The target is a glyoxalase from Bacillales.

Target sequence: MELKHINLTVDNIGETREFLQTYFDFTLKTEAGKNPEVLLGKDGFILTLMQGKDVSYPKTFHIGFPQKSKEDVDNIHTSLKVAGYKVPDPKVTPHGYTFYIKAPGNFMIEVLAFI

Starting nanobody, numbered sequentially along the chain: QVQLVESGGGLVQPGGSLRLSCAASGFEFKYKSMNWVRQPPGKGLEWVSGINPVKNNKTYADSVEGRFTIIRDNDKKMVYLQMTSLKTEDTAVYYCAKDIRIAGGELPIGGRKVSEGQGTQVTVSS

All structures and binding effects described here are predicted by computation, and none has been measured.

## Round 1

The binder receives serine in place of Lys55, which has no stable contact, and arginine in place of Asn57, which rests on target Gly84 and hydrogen-bonds to its backbone. Predicted affinity rises sharply, and the variant becomes the parent sequence.

Arg57 keeps the hydrogen bond and lies against target Lys86, while Ser55 grazes Gly84. The added packing may outweigh both the neighboring positive charges and the loss of binder Asn52's bond to Gly84, though neither substitution is tested alone.

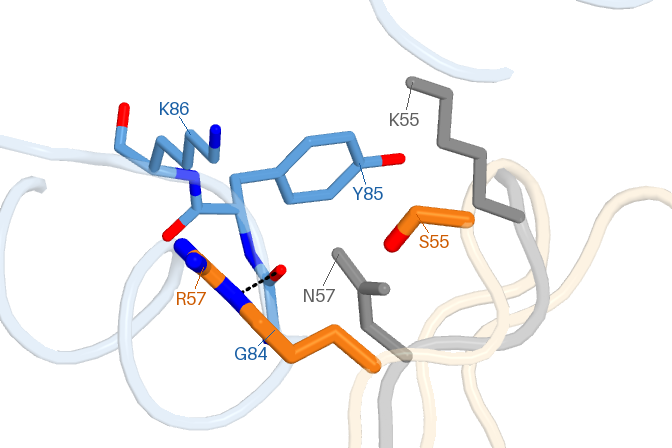
Arginine in place of Asn57 and serine in place of Lys55 near target Gly84, Tyr85 and Lys86, with old side chains gray, new ones orange and target residues blue. Each close-up shows one of several predicted models, with close polar atoms joined by dashes; the text goes by what most predictions agree on, which may be fewer bonds.

## Round 2

Methionine goes in place of Tyr31, which covers target Gly14, Glu15 and Glu18, and asparagine in place of Ala103, which brushes target Asn75. The variant underperforms in silico. Met31 misses Glu15 and Asn103 finds no lasting partner, suggesting that a ring covers this helical patch better.

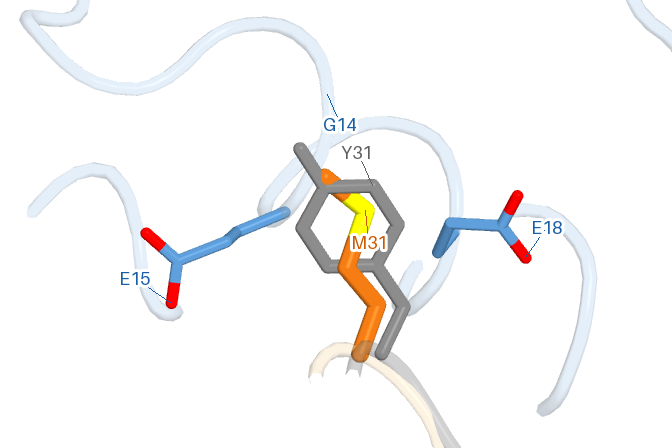
Methionine in place of Tyr31 near target Gly14, Glu15 and Glu18.

## Round 3

This round puts phenylalanine in place of Ile51, isoleucine in place of Val54 and threonine in place of Arg57. On the target, Ile51 grazes Ala83, Val54 meets Glu15, and Arg57 engages Gly84 and Lys86. Predicted affinity falls steeply. No reliable binding arrangement emerges, so contacts cannot identify the cause.

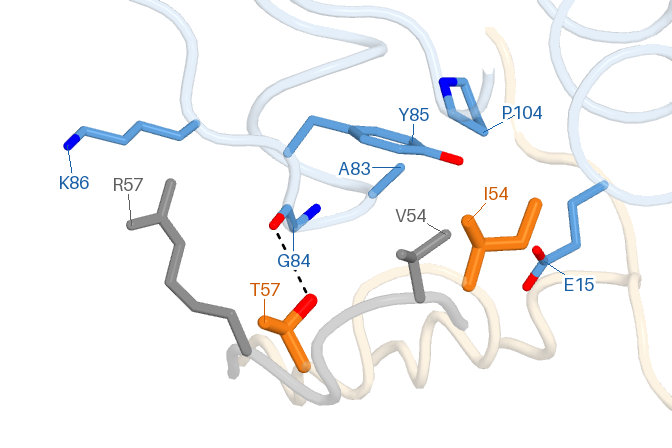
Isoleucine in place of Val54 and threonine in place of Arg57, with target Glu15, Gly84 and Lys86.

## Round 4

The binder takes phenylalanine in place of Ser33, which sits against target Ala83, and lysine in place of Ala103, at the edge of target Asn75. The pair is predicted to be very harmful. The complex cannot be modelled confidently, possibly because position 33 lacks room for a ring.

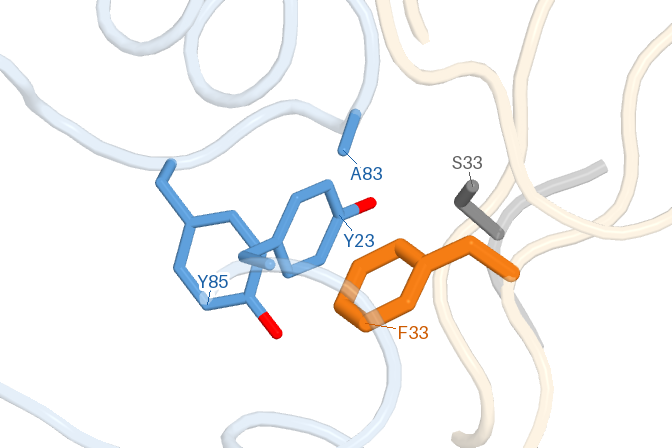
Phenylalanine in place of Ser33, with target Tyr23, Ala83 and Tyr85.

## Round 5

Lysine is introduced in place of both Ser33, the neighbor of target Ala83, and Gly105, which skims target Glu71. This is expected to reduce affinity greatly. The binder shifts, Lys33 meets target Thr22, and Lys105 has no steady partner. Binder Asn52 loses its hold on target Ala83 through Tyr85, plausibly displaced by the extra bulk at position 33.

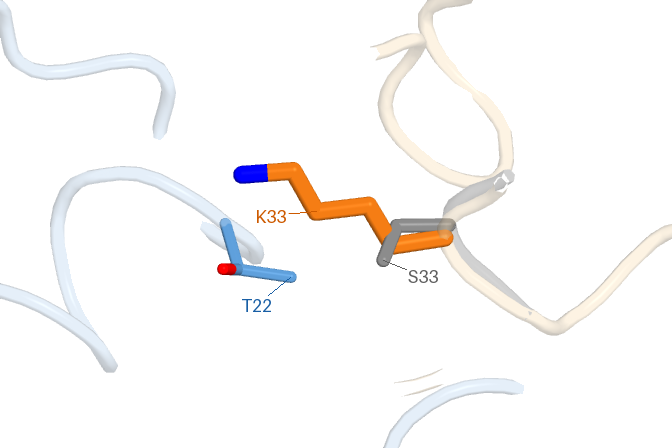
Lysine in place of Ser33 near target Thr22, with the old binder overlaid on the new pose.

## Round 6

Aspartate goes in place of Asn35, which grazes target Val82, and glutamate in place of Arg57, which contacts target Gly84 and Lys86. The variant underperforms badly in silico and yields no dependable pose. Glutamate could in principle attract Lys86, so simple charge pairing does not explain the result.

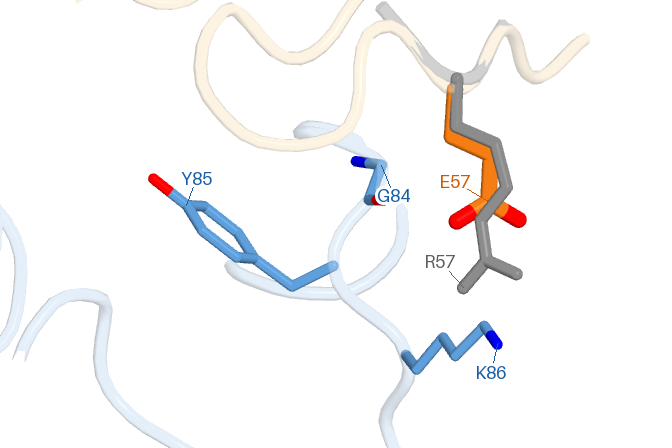
Glutamate in place of Arg57, overlaid on the earlier pose beside target Gly84, Tyr85 and Lys86.

## Round 7

The substitutions are alanine in place of Ser33, phenylalanine in place of Ile102 and isoleucine in place of Ala103. On the target, Ser33 touches Ala83, Ile102 lies across Asn75, Thr78 and Ser79, and Ala103 brushes Asn75. The variant outperforms the parent sequence in silico and replaces it.

Phe102 retains a backbone hydrogen bond to Ser79 and trades Asn75 for target Val82, while the backbone of binder Gly105 gains a bond to Asn75. Ala33 and Ile103 preserve the earlier contacts. The ring's reach toward nonpolar Val82 may help, but its share is not isolated.

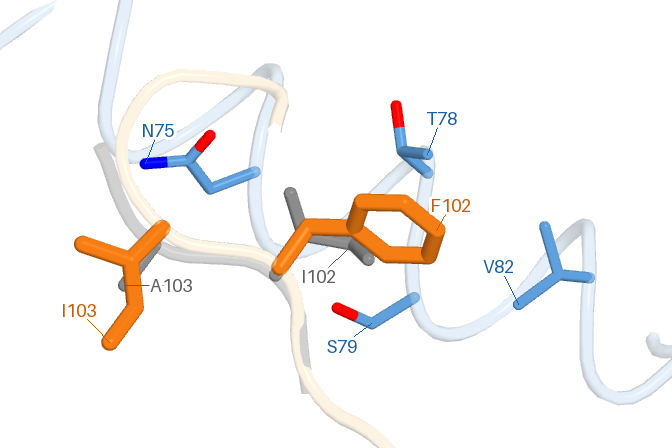
Phenylalanine in place of Ile102 and isoleucine in place of Ala103 near target Asn75, Thr78, Ser79 and Val82.

## Round 8

Proline enters in place of Ala33, beside target Ala83, and glycine in place of Asn52, which hydrogen-bonds to Ala83's backbone and rests on target Gly84 and Tyr85. Predicted affinity falls sharply, and the binder's placement is uncertain. Glycine removes a bonding side chain and proline may distort the backbone, so either could be responsible.

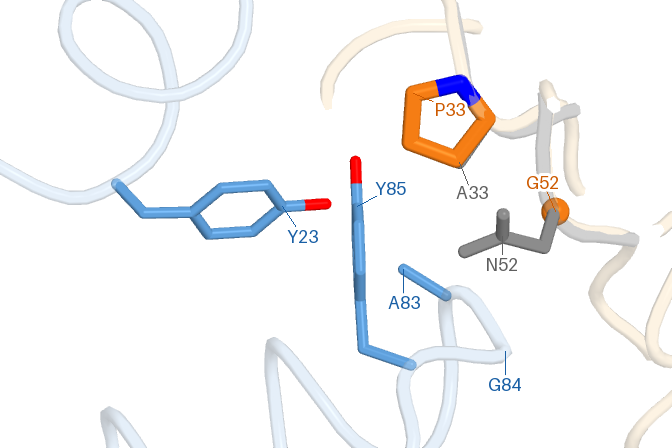
Glycine in place of Asn52 and proline in place of Ala33, with target Tyr23, Ala83, Gly84 and Tyr85.

## Round 9

The binder receives serine in place of Val54, which leans on target Glu15, and glycine in place of Asn56, which has no lasting contact. The pair is expected to enhance affinity and joins the parent sequence. Ser54 hydrogen-bonds to Glu15, whose carboxylate probably suits a hydroxyl better than valine's methyl groups. Gly56 stays off the target but might ease the loop's turn.

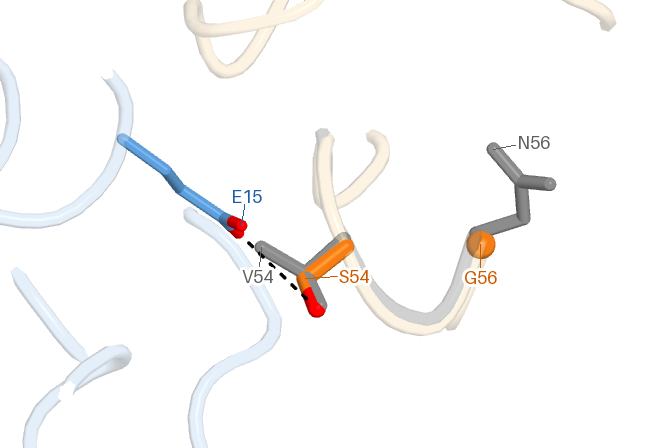
Serine in place of Val54 and glycine in place of Asn56, with target Glu15.

## Round 10

Histidine goes in place of Lys32, and aspartate in place of both Gly56 and Gly104. Lys32 forms a salt bridge with target Glu18 and a hydrogen bond with target Thr22, Gly104's backbone bonds to target Asn75, and Gly56 has no partner. The set is predicted to be harmful.

His32 hydrogen-bonds to Glu18 without the salt bridge, Asp104 approaches target Glu71, and binder Asn52 loses target Ala83 and Tyr85. A poorer charge match with these acidic patches is a likely cause.

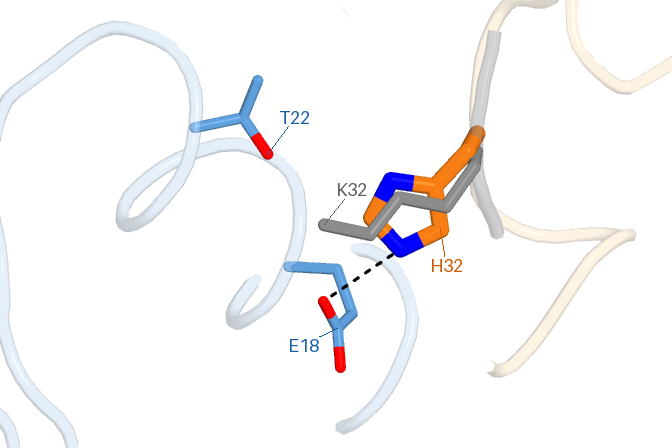
Histidine in place of Lys32 near target Glu18 and Thr22.

## Round 11

This variant has glycine in place of Asn52, which holds target Ala83 through Tyr85, plus aspartate in place of Gly56 and lysine in place of Glu106, both free of steady contacts. It strongly underperforms in silico. Gly52 only grazes Ala83 and the other two remain unengaged, making the missing asparagine the leading suspect.

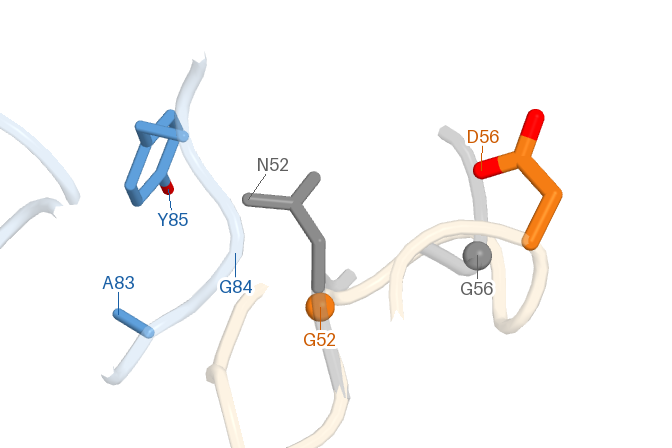
Glycine in place of Asn52 and aspartate in place of Gly56, with target Ala83, Gly84 and Tyr85.

## Round 12

Aspartate appears in place of both Ser54, which bonds to target Glu15, and the unengaged Gly56. Predicted affinity falls by a wide margin. Asp54 sets a negative charge beside Glu15, and binder Asn52 loses target Ala83 and Tyr85. Repulsion may move the loop, although Asp56 could contribute indirectly, since the same Asn52 losses accompany it in round 10.

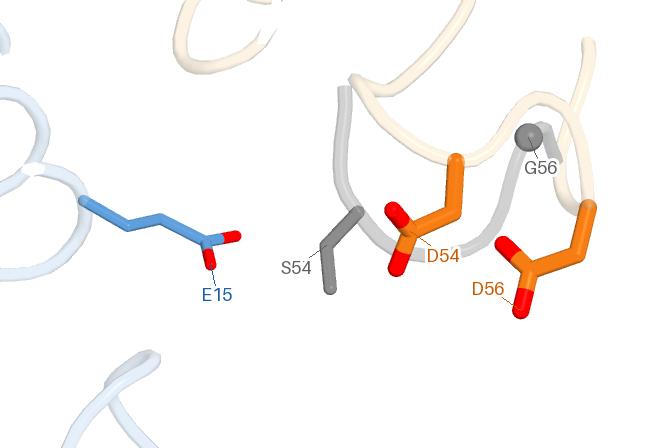
Aspartate in place of Ser54 and Gly56, with target Glu15.

## Round 13

The binder takes lysine in place of Glu28, which skims target Glu18, and leucine in place of Thr59, which touches target Val82 and hydrogen-bonds to its backbone. The pair is expected to reduce affinity substantially. Lys28 remains peripheral, while Leu59 moves onto target Lys81. Losing threonine's hydroxyl, and with it the bond, probably contributes.

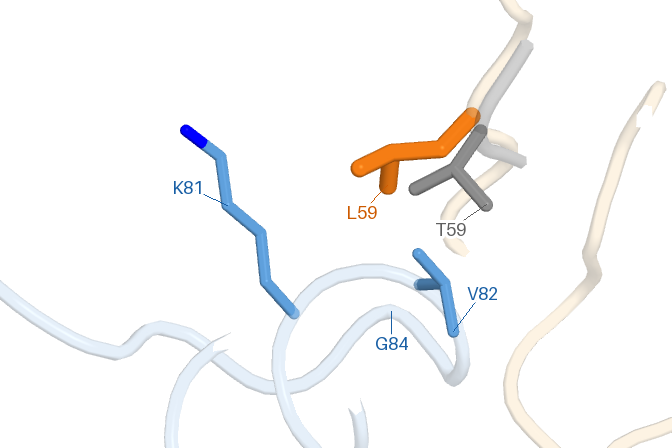
Leucine in place of Thr59 near target Lys81, Val82 and Gly84.

## Round 14

Valine goes in place of Tyr31, arginine in place of Ser54 and lysine in place of Phe102. On the target, Tyr31 covers Gly14, Glu15 and Glu18, Ser54 bonds to Glu15, and Phe102 spans Thr78, Ser79 and Val82. Predicted affinity falls.

Arg54 forms a salt bridge with Glu15, but Val31 loses Gly14 and Lys102 keeps only Thr78 of the ring's packing partners, adding target Asn75. Removing both rings appears to cost more than the charge pair returns.

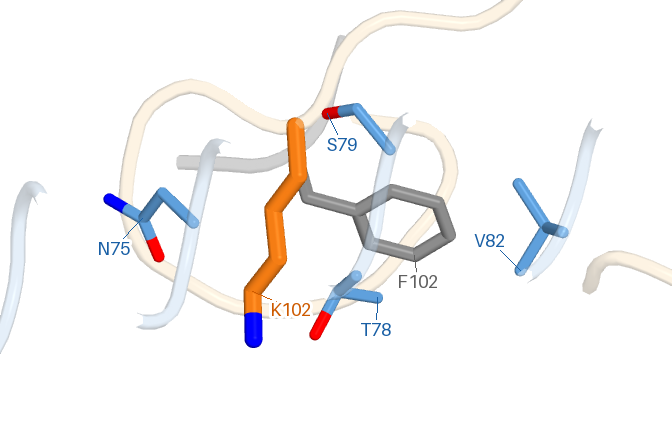
Lysine in place of Phe102 near target Asn75, Thr78, Ser79 and Val82.

## Round 15

This round puts phenylalanine in place of Ile51, tyrosine in place of Ser54 and histidine in place of Phe102. The old residues respectively graze target Ala83, bond to target Glu15 and cover target Thr78, Ser79 and Val82. The combination is predicted to be very harmful.

Tyr54 reaches Glu15's backbone and target Tyr85, while Phe51 still grazes Ala83. His102 and binder Thr59 lose their packing against Val82, and binder Arg101 loses its bond to target Thr22. The added bulk may unsettle the fit.

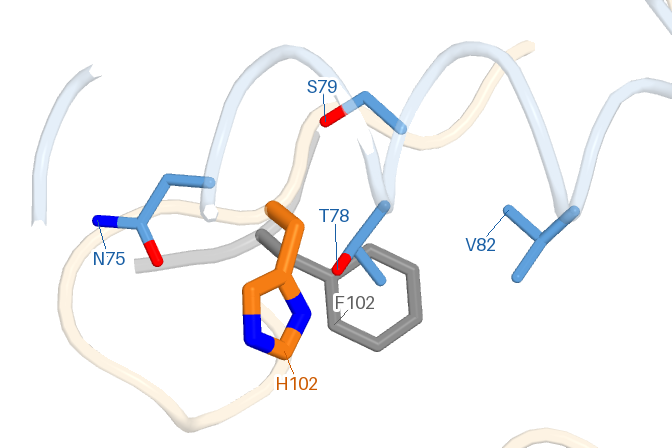
Histidine in place of Phe102 near target Asn75, Thr78, Ser79 and Val82.

## Round 16

The substitutions are aspartate in place of Asn52, serine in place of Thr59 and glutamate in place of Gly104. The old residues hydrogen-bond to target Ala83, Val82 and Asn75, respectively. Predicted affinity falls steeply, with no credible pose. One possible reason is that charged aspartate cannot donate a hydrogen bond as asparagine does.

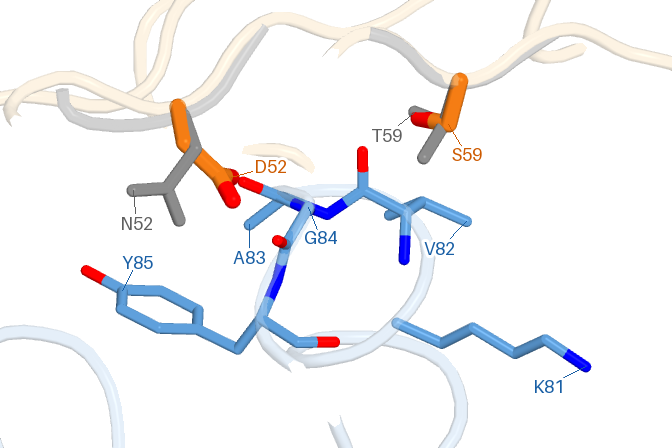
Aspartate in place of Asn52 and serine in place of Thr59, overlaid on the earlier pose beside target Lys81 through Tyr85.

## Round 17

Glycine enters in place of Arg57, which rests on target Gly84, aspartate in place of Gly104, which bonds to target Asn75, and isoleucine in place of Val114, which lacks stable contacts. The variant underperforms in silico. Gly57 scarcely reaches Gly84, Asp104 keeps the backbone bond and Ile114 stays unengaged, so reduced packing at position 57 is a plausible cause.

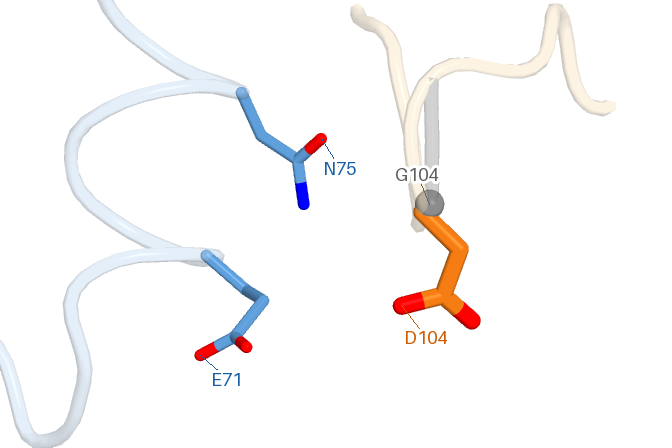
Aspartate in place of Gly104 near target Glu71 and Asn75.

## What the predictions favor

The best design carries the substitutions of rounds 1, 7 and 9 and far outperforms the starting nanobody in silico.

Final sequence: QVQLVESGGGLVQPGGSLRLSCAASGFEFKYKAMNWVRQPPGKGLEWVSGINPSSGRKTYADSVEGRFTIIRDNDKKMVYLQMTSLKTEDTAVYYCAKDIRFIGGELPIGGRKVSEGQGTQVTVSS

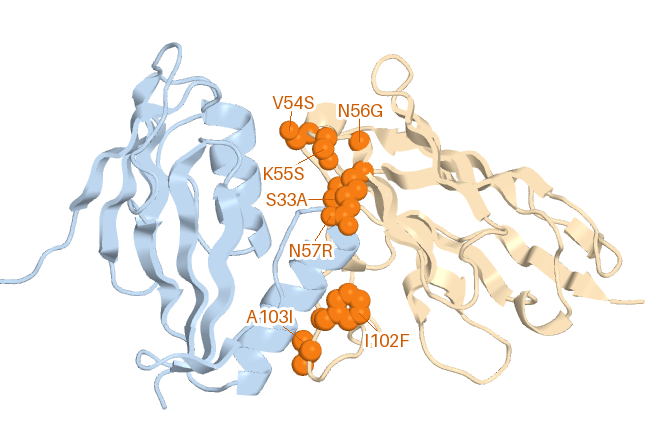
The final complex, with the target pale blue, the binder pale orange and side chains that differ from the start as orange spheres.

The predictions favor a binder that grips the target's helix end and adjoining loop, Val82 through Tyr85. Binder Asn52 and Thr59 supply hydrogen bonds to that backbone, Arg57 adds packing, and a small residue at position 33 fits against target Ala83. Aromatic side chains are favored at binder positions 31 and 102, each lying on a target helix, while the backbones of Gly104 and Gly105 bond to target Asn75.

The target's acidic residues are best matched by polar or positive partners: binder Ser54 for Glu15, Lys32 for Glu18 and Arg101 for Asp25. Arg101 is never varied, nor are binder Trp47 and Asp99, which touch target Val82 and Thr22.

The predictions disfavor bulk or proline at binder position 33, a ring at 51, loss of the hydrogen-bonding groups at 52 and 59, and acidic residues at 54, 56 or 104. Because every round combines substitutions, these single-position preferences remain inferences.